# A nanobody against a Hymenobacter DUF4168 protein, side chain by side chain

The surface this nanobody covers on the DUF4168 domain-containing protein from Hymenobacter is largely helical, with a tyrosine and several aliphatic side chains bordered by charged and polar ones. All structures and binding outcomes here are computed predictions, not measurements.

Target sequence: MTLKPLLLVAGLLAATAPSFAQTTPAAVAAATQTREMAERLKLNEAQYIRLLRVNRTRLDRQQEIELANKTNPARRSTLLAELQGQYEQECSRILSPSQLSQLQQDGSLPTGVANGNG

Starting nanobody: QVQLQESGGGLEQPGGSLRLSCATSGVTSNIAFMGWYRQAPGKQRELVATFSSGGSTDYADFVEGRFTISRDNAKNTVYLQMNGLRPEDTAVYYCHALDMDSRSGDLAEYWGQGTQVTVSS

In silico complex, binder last:
């Protein structure tokens, strides 16, 4: 009887609660990345909301670019580099200088600043 | 399902104090921000104070150090201590919670019903 409830693990994606945005890999990744940023950088609520939108847009566009250019790596790379530049610019408008410095120190945010591993 | 219930509002004199309480139920550990907004008659709802799950606080400029947000994790309750009340603080005060469900990616906002604060002139 007490199977492992794990039999319904899959369920529960079918958790059918309607939402304005459907669950997508990009949506889940954006939420995860933004929560991690919020914890590390101690984002306030306005920064959190703005970065969530930025991350969601970036990851949606990244997925679109990758799907549309599966067989054209050169074009894919060009488009992703442009996307990365836009993302860096948006992050610099939202984060304080100290928050931006902390994020760049990890190398996880590709802001284009000089490499600090020296 | 998260539900928020405010209490502690009332009538006060200028210079007085009130403490608002927001009891939460259905809470998970996923709430990213909780805080207080207010809405005066004929005006748009505006931020008063928030805190993050990581402990950071943020206050609107008009608070000018008069209000303090705090929480009691054991009681799942958020407080707003309001000192130095002024007539312009008269408004309905709403408890607010913001969450990001990492499994769905949806942004979820939760609001209480509001509690009236009136500061007589």

Numbering is sequential along each chain, not by an antibody scheme. At the start, the binder's CDR1 puts Ala32 and Phe33 against target Tyr48, and its Asn30 makes a backbone hydrogen bond to target Arg35. In CDR3, Leu98, Met100 and Leu107 together cover target Ala31, Glu45, Tyr48, Ile49 and Leu52.

## The CDR3 leucines and the Tyr48 helix

The predicted outcome of L107V is a loss of binding. Binder Leu107 rests on target Leu52, whereas the valine mutant cannot be placed reliably on the target. Valine is still hydrophobic but a carbon shorter, so it may fail to reach its partner.

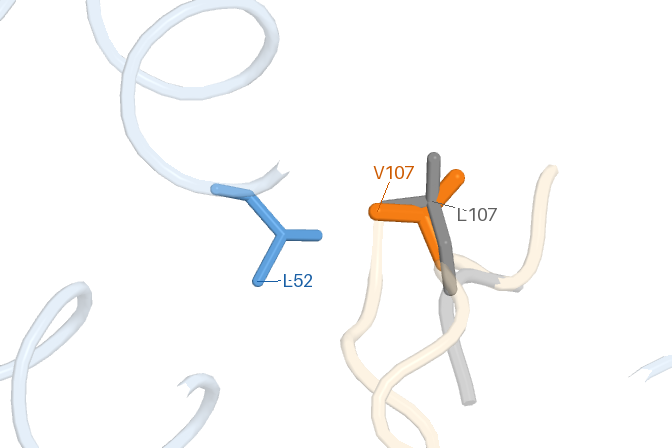
L107V beside target Leu52, overlaid on the earlier pose, with the old side chain gray, the new one orange and the target blue. The close-ups each come from a single predicted structure, whose polar contacts are dashed; the text counts only contacts that most of the models share.

With S56R and L98Q installed, the binder is predicted to be far inferior. Its Ser56 only grazes target Lys42, while its Leu98 lies against target Glu45 and Ile49, and the mutant has no dependable pose. An arginine near a lysine and a polar amide in a greasy contact are both plausible costs, but I can't separate them.

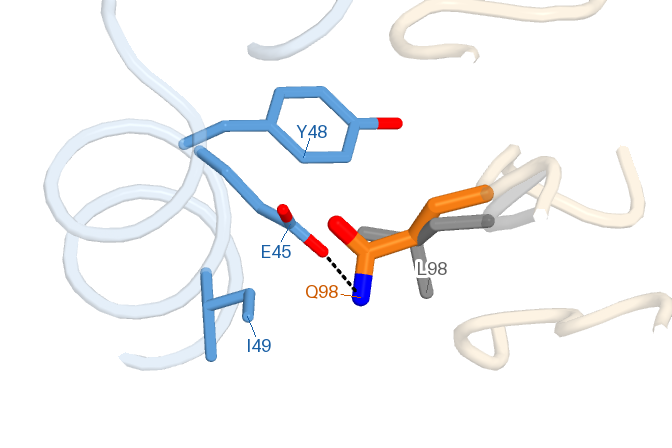
L98Q with target Glu45, Tyr48 and Ile49.

If the binder carries L98F alone, it is expected to bind less strongly. The leucine's fit against target Glu45 and Ile49 gives way to an uncertain placement. Since phenylalanine is also hydrophobic, my inference is that shape matters here, and that a rigid ring fits less well.

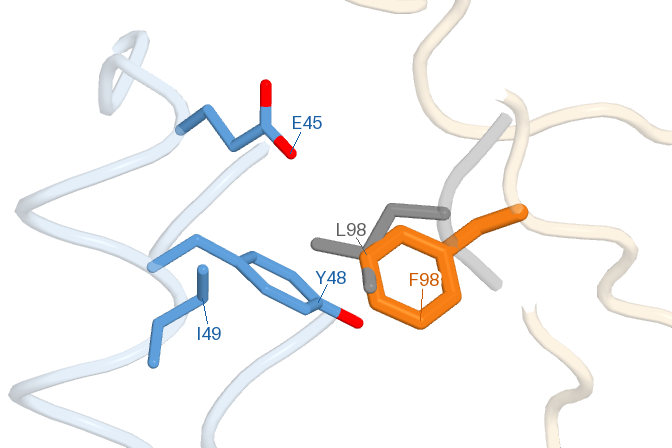
L98F overlaid on the earlier pose, with target Glu45, Tyr48 and Ile49.

The mutant carrying D99P and L107A falls far below the running best in modelled binding. Binder Asp99 has no steady partner, Leu107 meets target Leu52, and no convincing complex emerges once they are changed. Alanine removes most of the leucine's packing surface, while proline could separately distort CDR3.

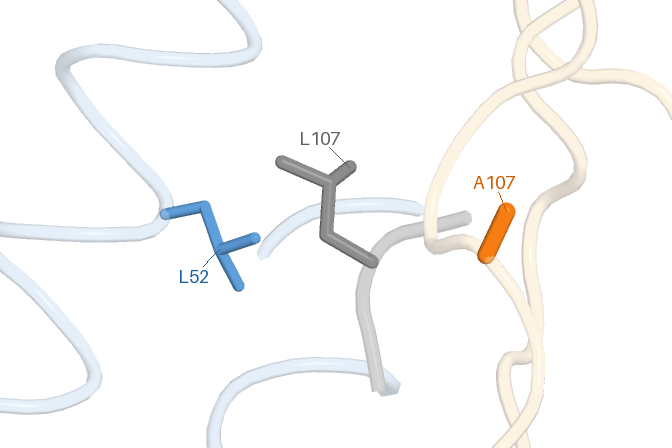
L107A overlaid on the earlier pose, next to target Leu52.

## CDR1 and CDR2 around Asn44

For F33Y, the computed outcome is weaker binding. Binder Phe33 sits against target Asn44, Glu45 and Tyr48, but the tyrosine mutant's position is unresolved. The only addition is a hydroxyl, which may lack room or a hydrogen-bond partner to repay the cost of shedding water.

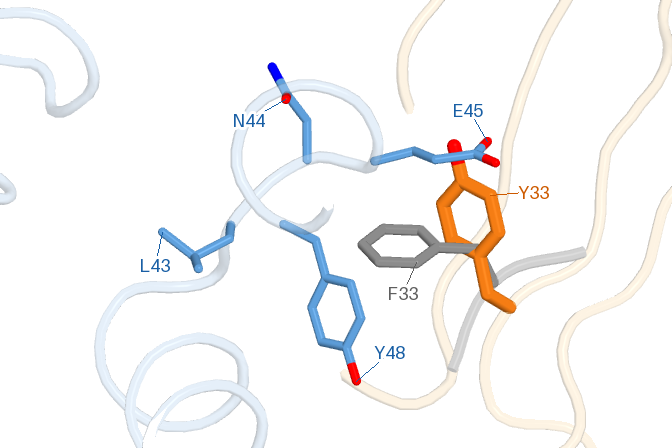
F33Y overlaid on the earlier pose, among target Leu43, Asn44, Glu45 and Tyr48.

With F33H, S52P and D58R together, the prediction is a much poorer binder. Of these binder residues, Phe33 does the packing, Ser52 has no consistent contact and Asp58 just brushes target Asn44. The mutant gives no trustworthy contacts to compare. A smaller, more polar ring is one suspect, though the proline or the charge reversal could also be responsible. The starting design remains the running best.

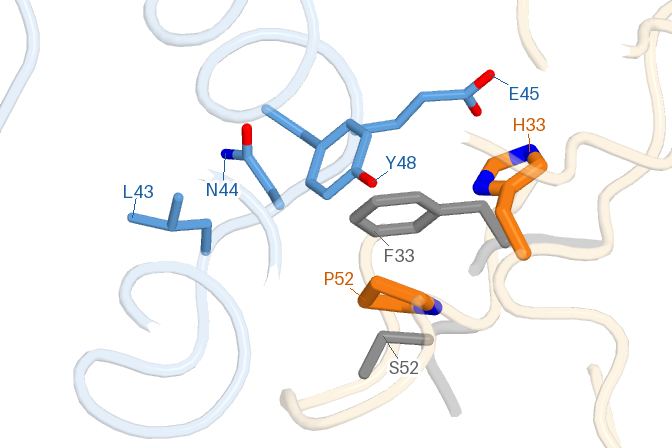
F33H and S52P overlaid on the earlier pose, with target Leu43, Asn44, Glu45 and Tyr48.

## CDR3 and the target loops at Ala21 and Lys42

If the binder takes S56T and S104T, it is predicted to bind more strongly. Its residue 56 goes from grazing target Lys42 to packing against it. Its residue 104 trades glancing contacts with target Thr23, Ala27 and Val28 for a seat on Ala21. Threonine keeps the hydroxyl and adds a methyl, which probably fills space at these edges, though neither change is isolated. Both carry forward into the new running best.

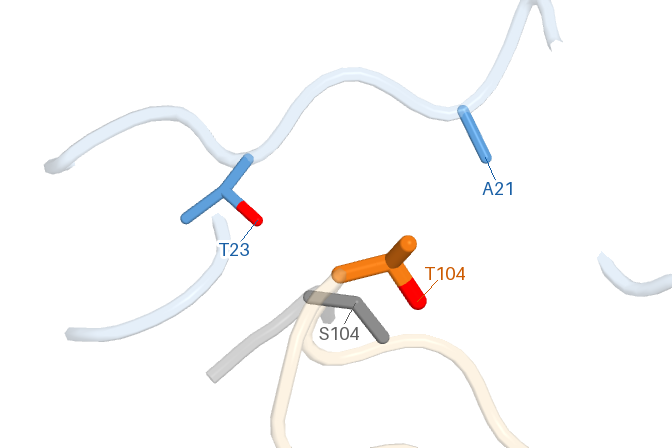
S104T with target Ala21 and Thr23, the old binder overlaid on the new pose.

The S102P mutant roughly matches the running best in predicted binding. Binder Ser102 has no steady contact, and the proline only skims target Val28. The pose shifts, costing binder Arg103 its backbone hydrogen bond to target Thr23 and binder Leu107 its contact with target Tyr48. The loop seems to tolerate proline, but this mutant is not adopted.

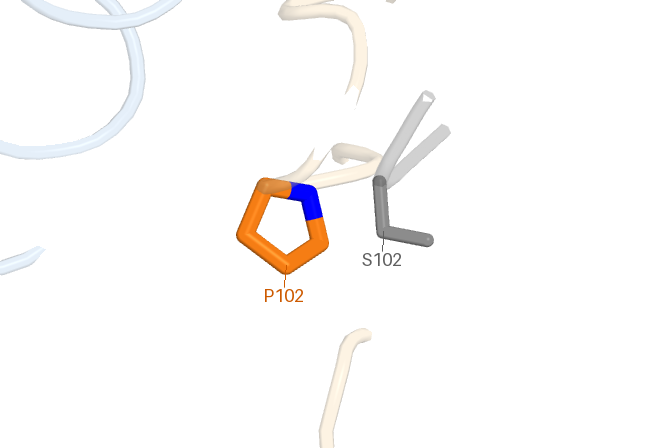
S102P, the old binder overlaid on the new pose, with no target residue near enough to draw.

The modelled outcome of M100I with A108P is a large loss of binding. Binder Met100 spans target Ala31 and Tyr48, Ala108 has no regular partner, and the mutant finds no clear docking position. Branched isoleucine may not reproduce methionine's flexible reach, or proline may bend the backbone beside binder Leu107.

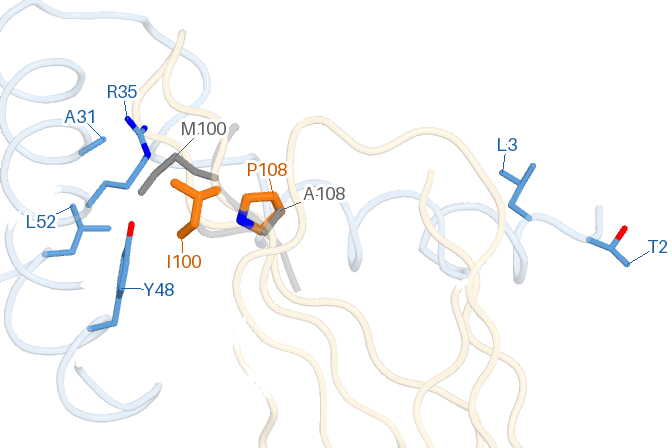
M100I and A108P with target residues including Ala31, Arg35, Tyr48 and Leu52.

With T104A installed, the binder is predicted to be inferior. Alanine still sits on target Ala21, as threonine does, but binder Asp106 loses its salt bridge to target Arg56. That suggests Thr104 helps hold the loop in shape, so a change can keep its own contact and still cost a neighbour's.

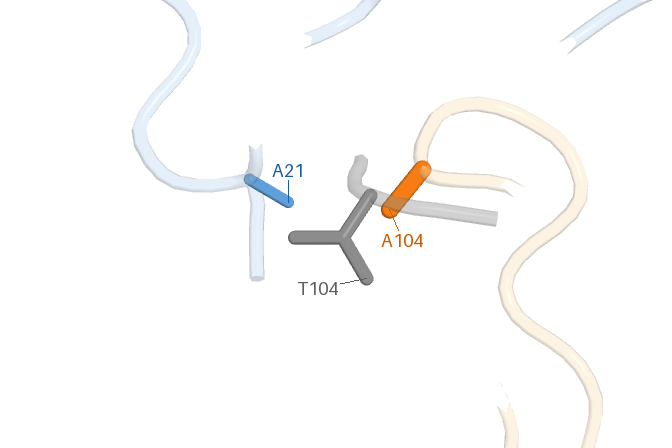
T104A beside target Ala21, the old binder overlaid on the new pose.

If T56V and L107G go in, the binder is expected to bind far less strongly. In the running best, its Thr56 leans on target Lys42 and its Leu107 on target Tyr48, Ile49 and Leu52, whereas the mutant has no reliable placement. Glycine removes the side chain and loosens the backbone. The result agrees with the other truncations at 107, although losing the hydroxyl at 56 may contribute.

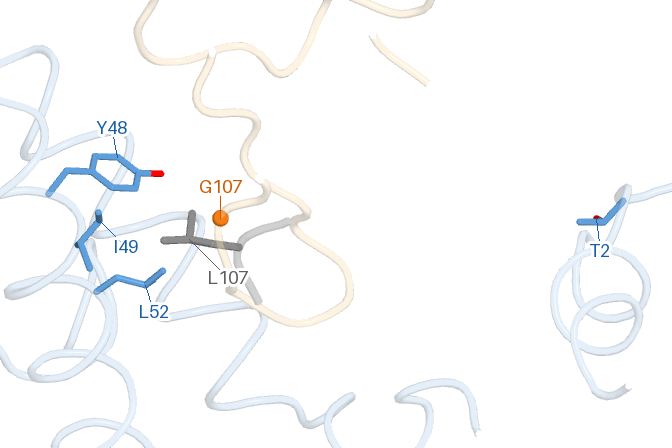
L107G with target Thr2, Tyr48, Ile49 and Leu52.

## The polar rim at Asn44 and Glu45

The binder carrying E109K far outperforms the running best in predicted binding. Its Glu109 sits close to target Glu45, negative against negative, while the lysine only lightly touches target Ile49. No new salt bridge appears, so relief of repulsion is the likeliest explanation. Target Tyr48 also gains contact with binder Leu98 and loses it with Leu107, and binder Arg103 gives up its backbone hydrogen bond to target Thr23. E109K joins the two threonines in the running best.

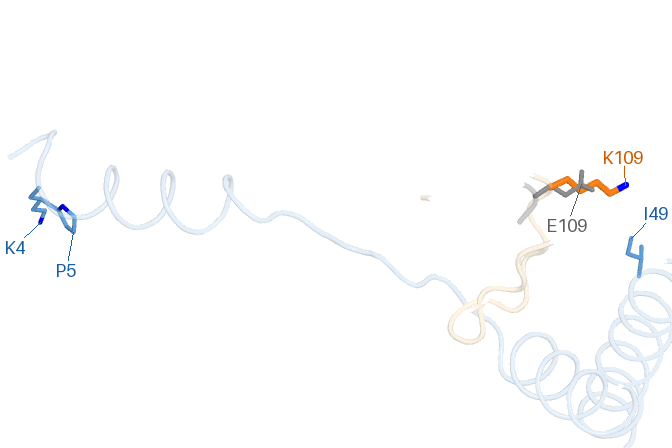
E109K with target Lys4, Pro5 and Ile49.

The predicted outcome of D58H is a loss of binding. Binder Asp58 by now packs against target Asn44, and so does the histidine, so the contacts don't explain the drop. Removing a negative charge is evidently no general recipe.

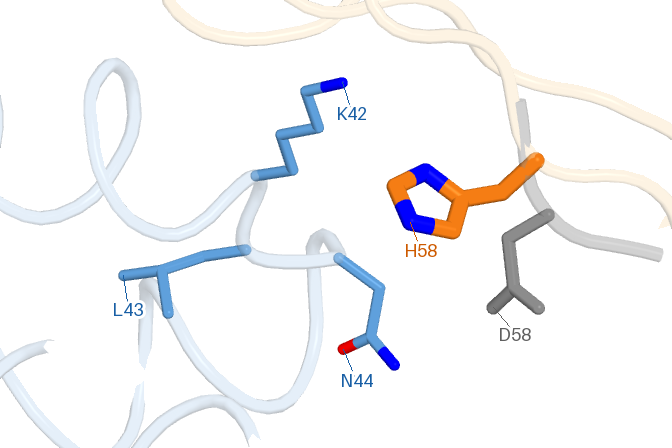
D58H with target Lys42, Leu43 and Asn44.

## The surface around Ala31, Arg35 and Arg56

With S53E, S102P and G105T installed, the binder is predicted to be superior. In CDR2, Glu53 forms a salt bridge to target Arg35, where serine has no steady contact. In CDR3, Gly105 only skims target Ala27, Ala31 and Leu52, but Thr105 packs against them and hydrogen-bonds to target Arg56, suiting its half-greasy, half-polar character. Binder Arg103 also settles on target Thr23, and binder Thr104 gains a backbone hydrogen bond to target Arg56.

Binder residue 102 stays marginal, brushing target Val28 and Arg35 as serine, and Ala27, Val28 and Ala31 as proline. Because S102P alone is neutral in an earlier background, I suspect the other changes matter more, but neither is tested singly. All three carry forward.

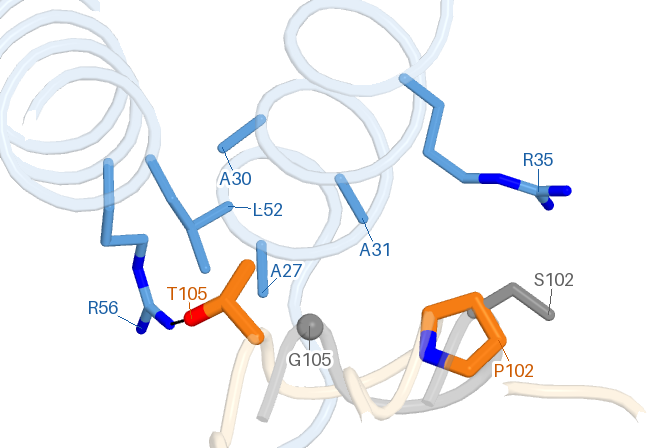
G105T and S102P with target Ala27, Ala30, Ala31, Arg35, Leu52 and Arg56.

## The helix from Glu45 to Leu52

If the binder is changed by T50K, it is expected to bind far less strongly. Its Thr50, in CDR2, just reaches target Glu45, and the lysine mutant yields no credible pose. A nearby opposite charge doesn't guarantee a salt bridge: the long side chain may crowd the interface or bury its charge without pairing it.

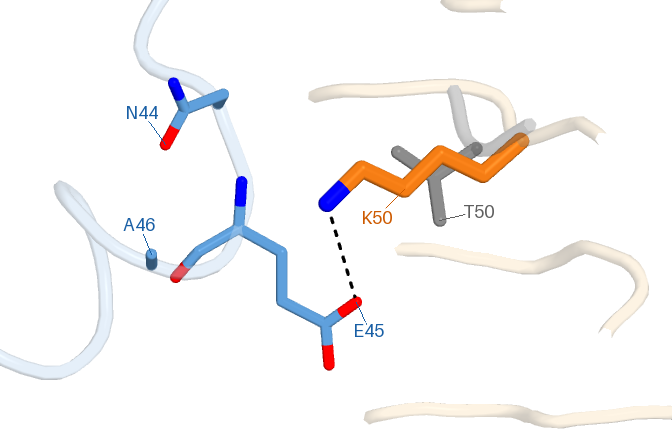
T50K with target Asn44, Glu45 and Ala46.

The mutant carrying L98V, D101N and L107M greatly underperforms the running best in computed binding. Binder Leu98 covers target Glu45, Tyr48 and Ile49, but valine keeps only Glu45. Binder residue 101 loses a faint touch on target Ala31, and binder Met100 comes off target Arg35. Met107 retains the leucine's contacts with target Ile49 and Leu52. The shortened side chain at 98 looks the likeliest cause, though it is not isolated.

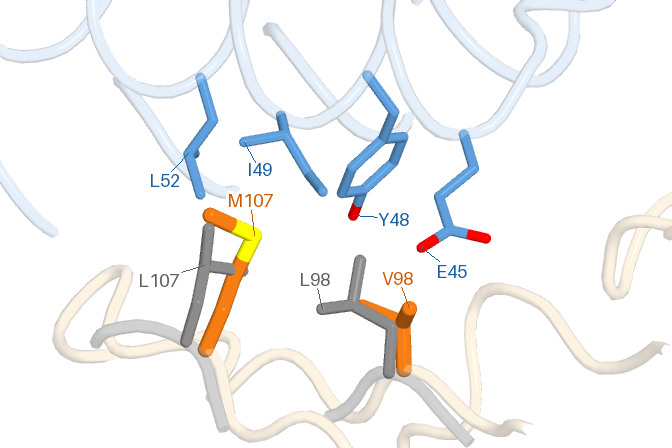
L107M and L98V with target Glu45, Tyr48, Ile49 and Leu52.

## The whole interface

The best design overall carries S53E, S56T, S102P, S104T, G105T and E109K. It is predicted to bind far better than the start, with a confidently modelled interface.

Final nanobody: QVQLQESGGGLEQPGGSLRLSCATSGVTSNIAFMGWYRQAPGKQRELVATFSEGGTTDYADFVEGRFTISRDNAKNTVYLQMNGLRPEDTAVYYCHALDMDPRTTDLAKYWGQGTQVTVSS

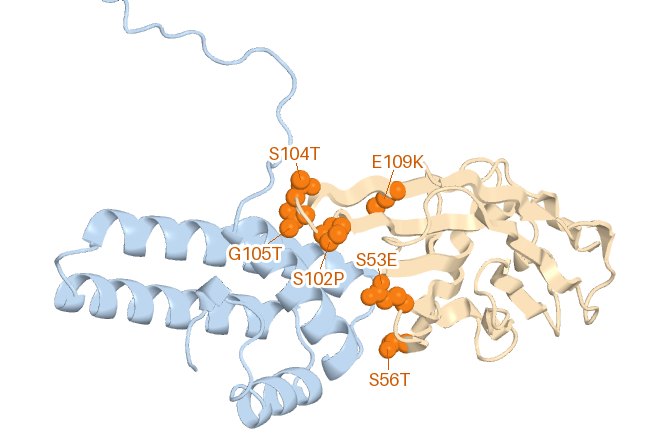
The final complex, with the target pale blue, the binder pale orange and the side chains that differ from the start as orange spheres.

The predictions favor keeping the binder's hydrophobic core on and around target Tyr48, Ile49 and Leu52: phenylalanine at 33, leucines at 98 and 107 and, on less direct evidence, methionine at 100. Around that core they favor threonines at binder positions 56, 104 and 105, a glutamate at 53 facing target Arg35, and Asp58 left against target Asn44. Near target Glu45, which hydrogen-bonds to binder His96 in the final model, they strongly prefer lysine to glutamate at binder position 109.

The predictions argue against shortening the core leucines, putting a ring at 98, adding a hydroxyl at 33, trimming Thr104 or placing lysine at 50. What they favor for this target is a closely fitted greasy centre, with compatible charges and small additions of packing around the rim.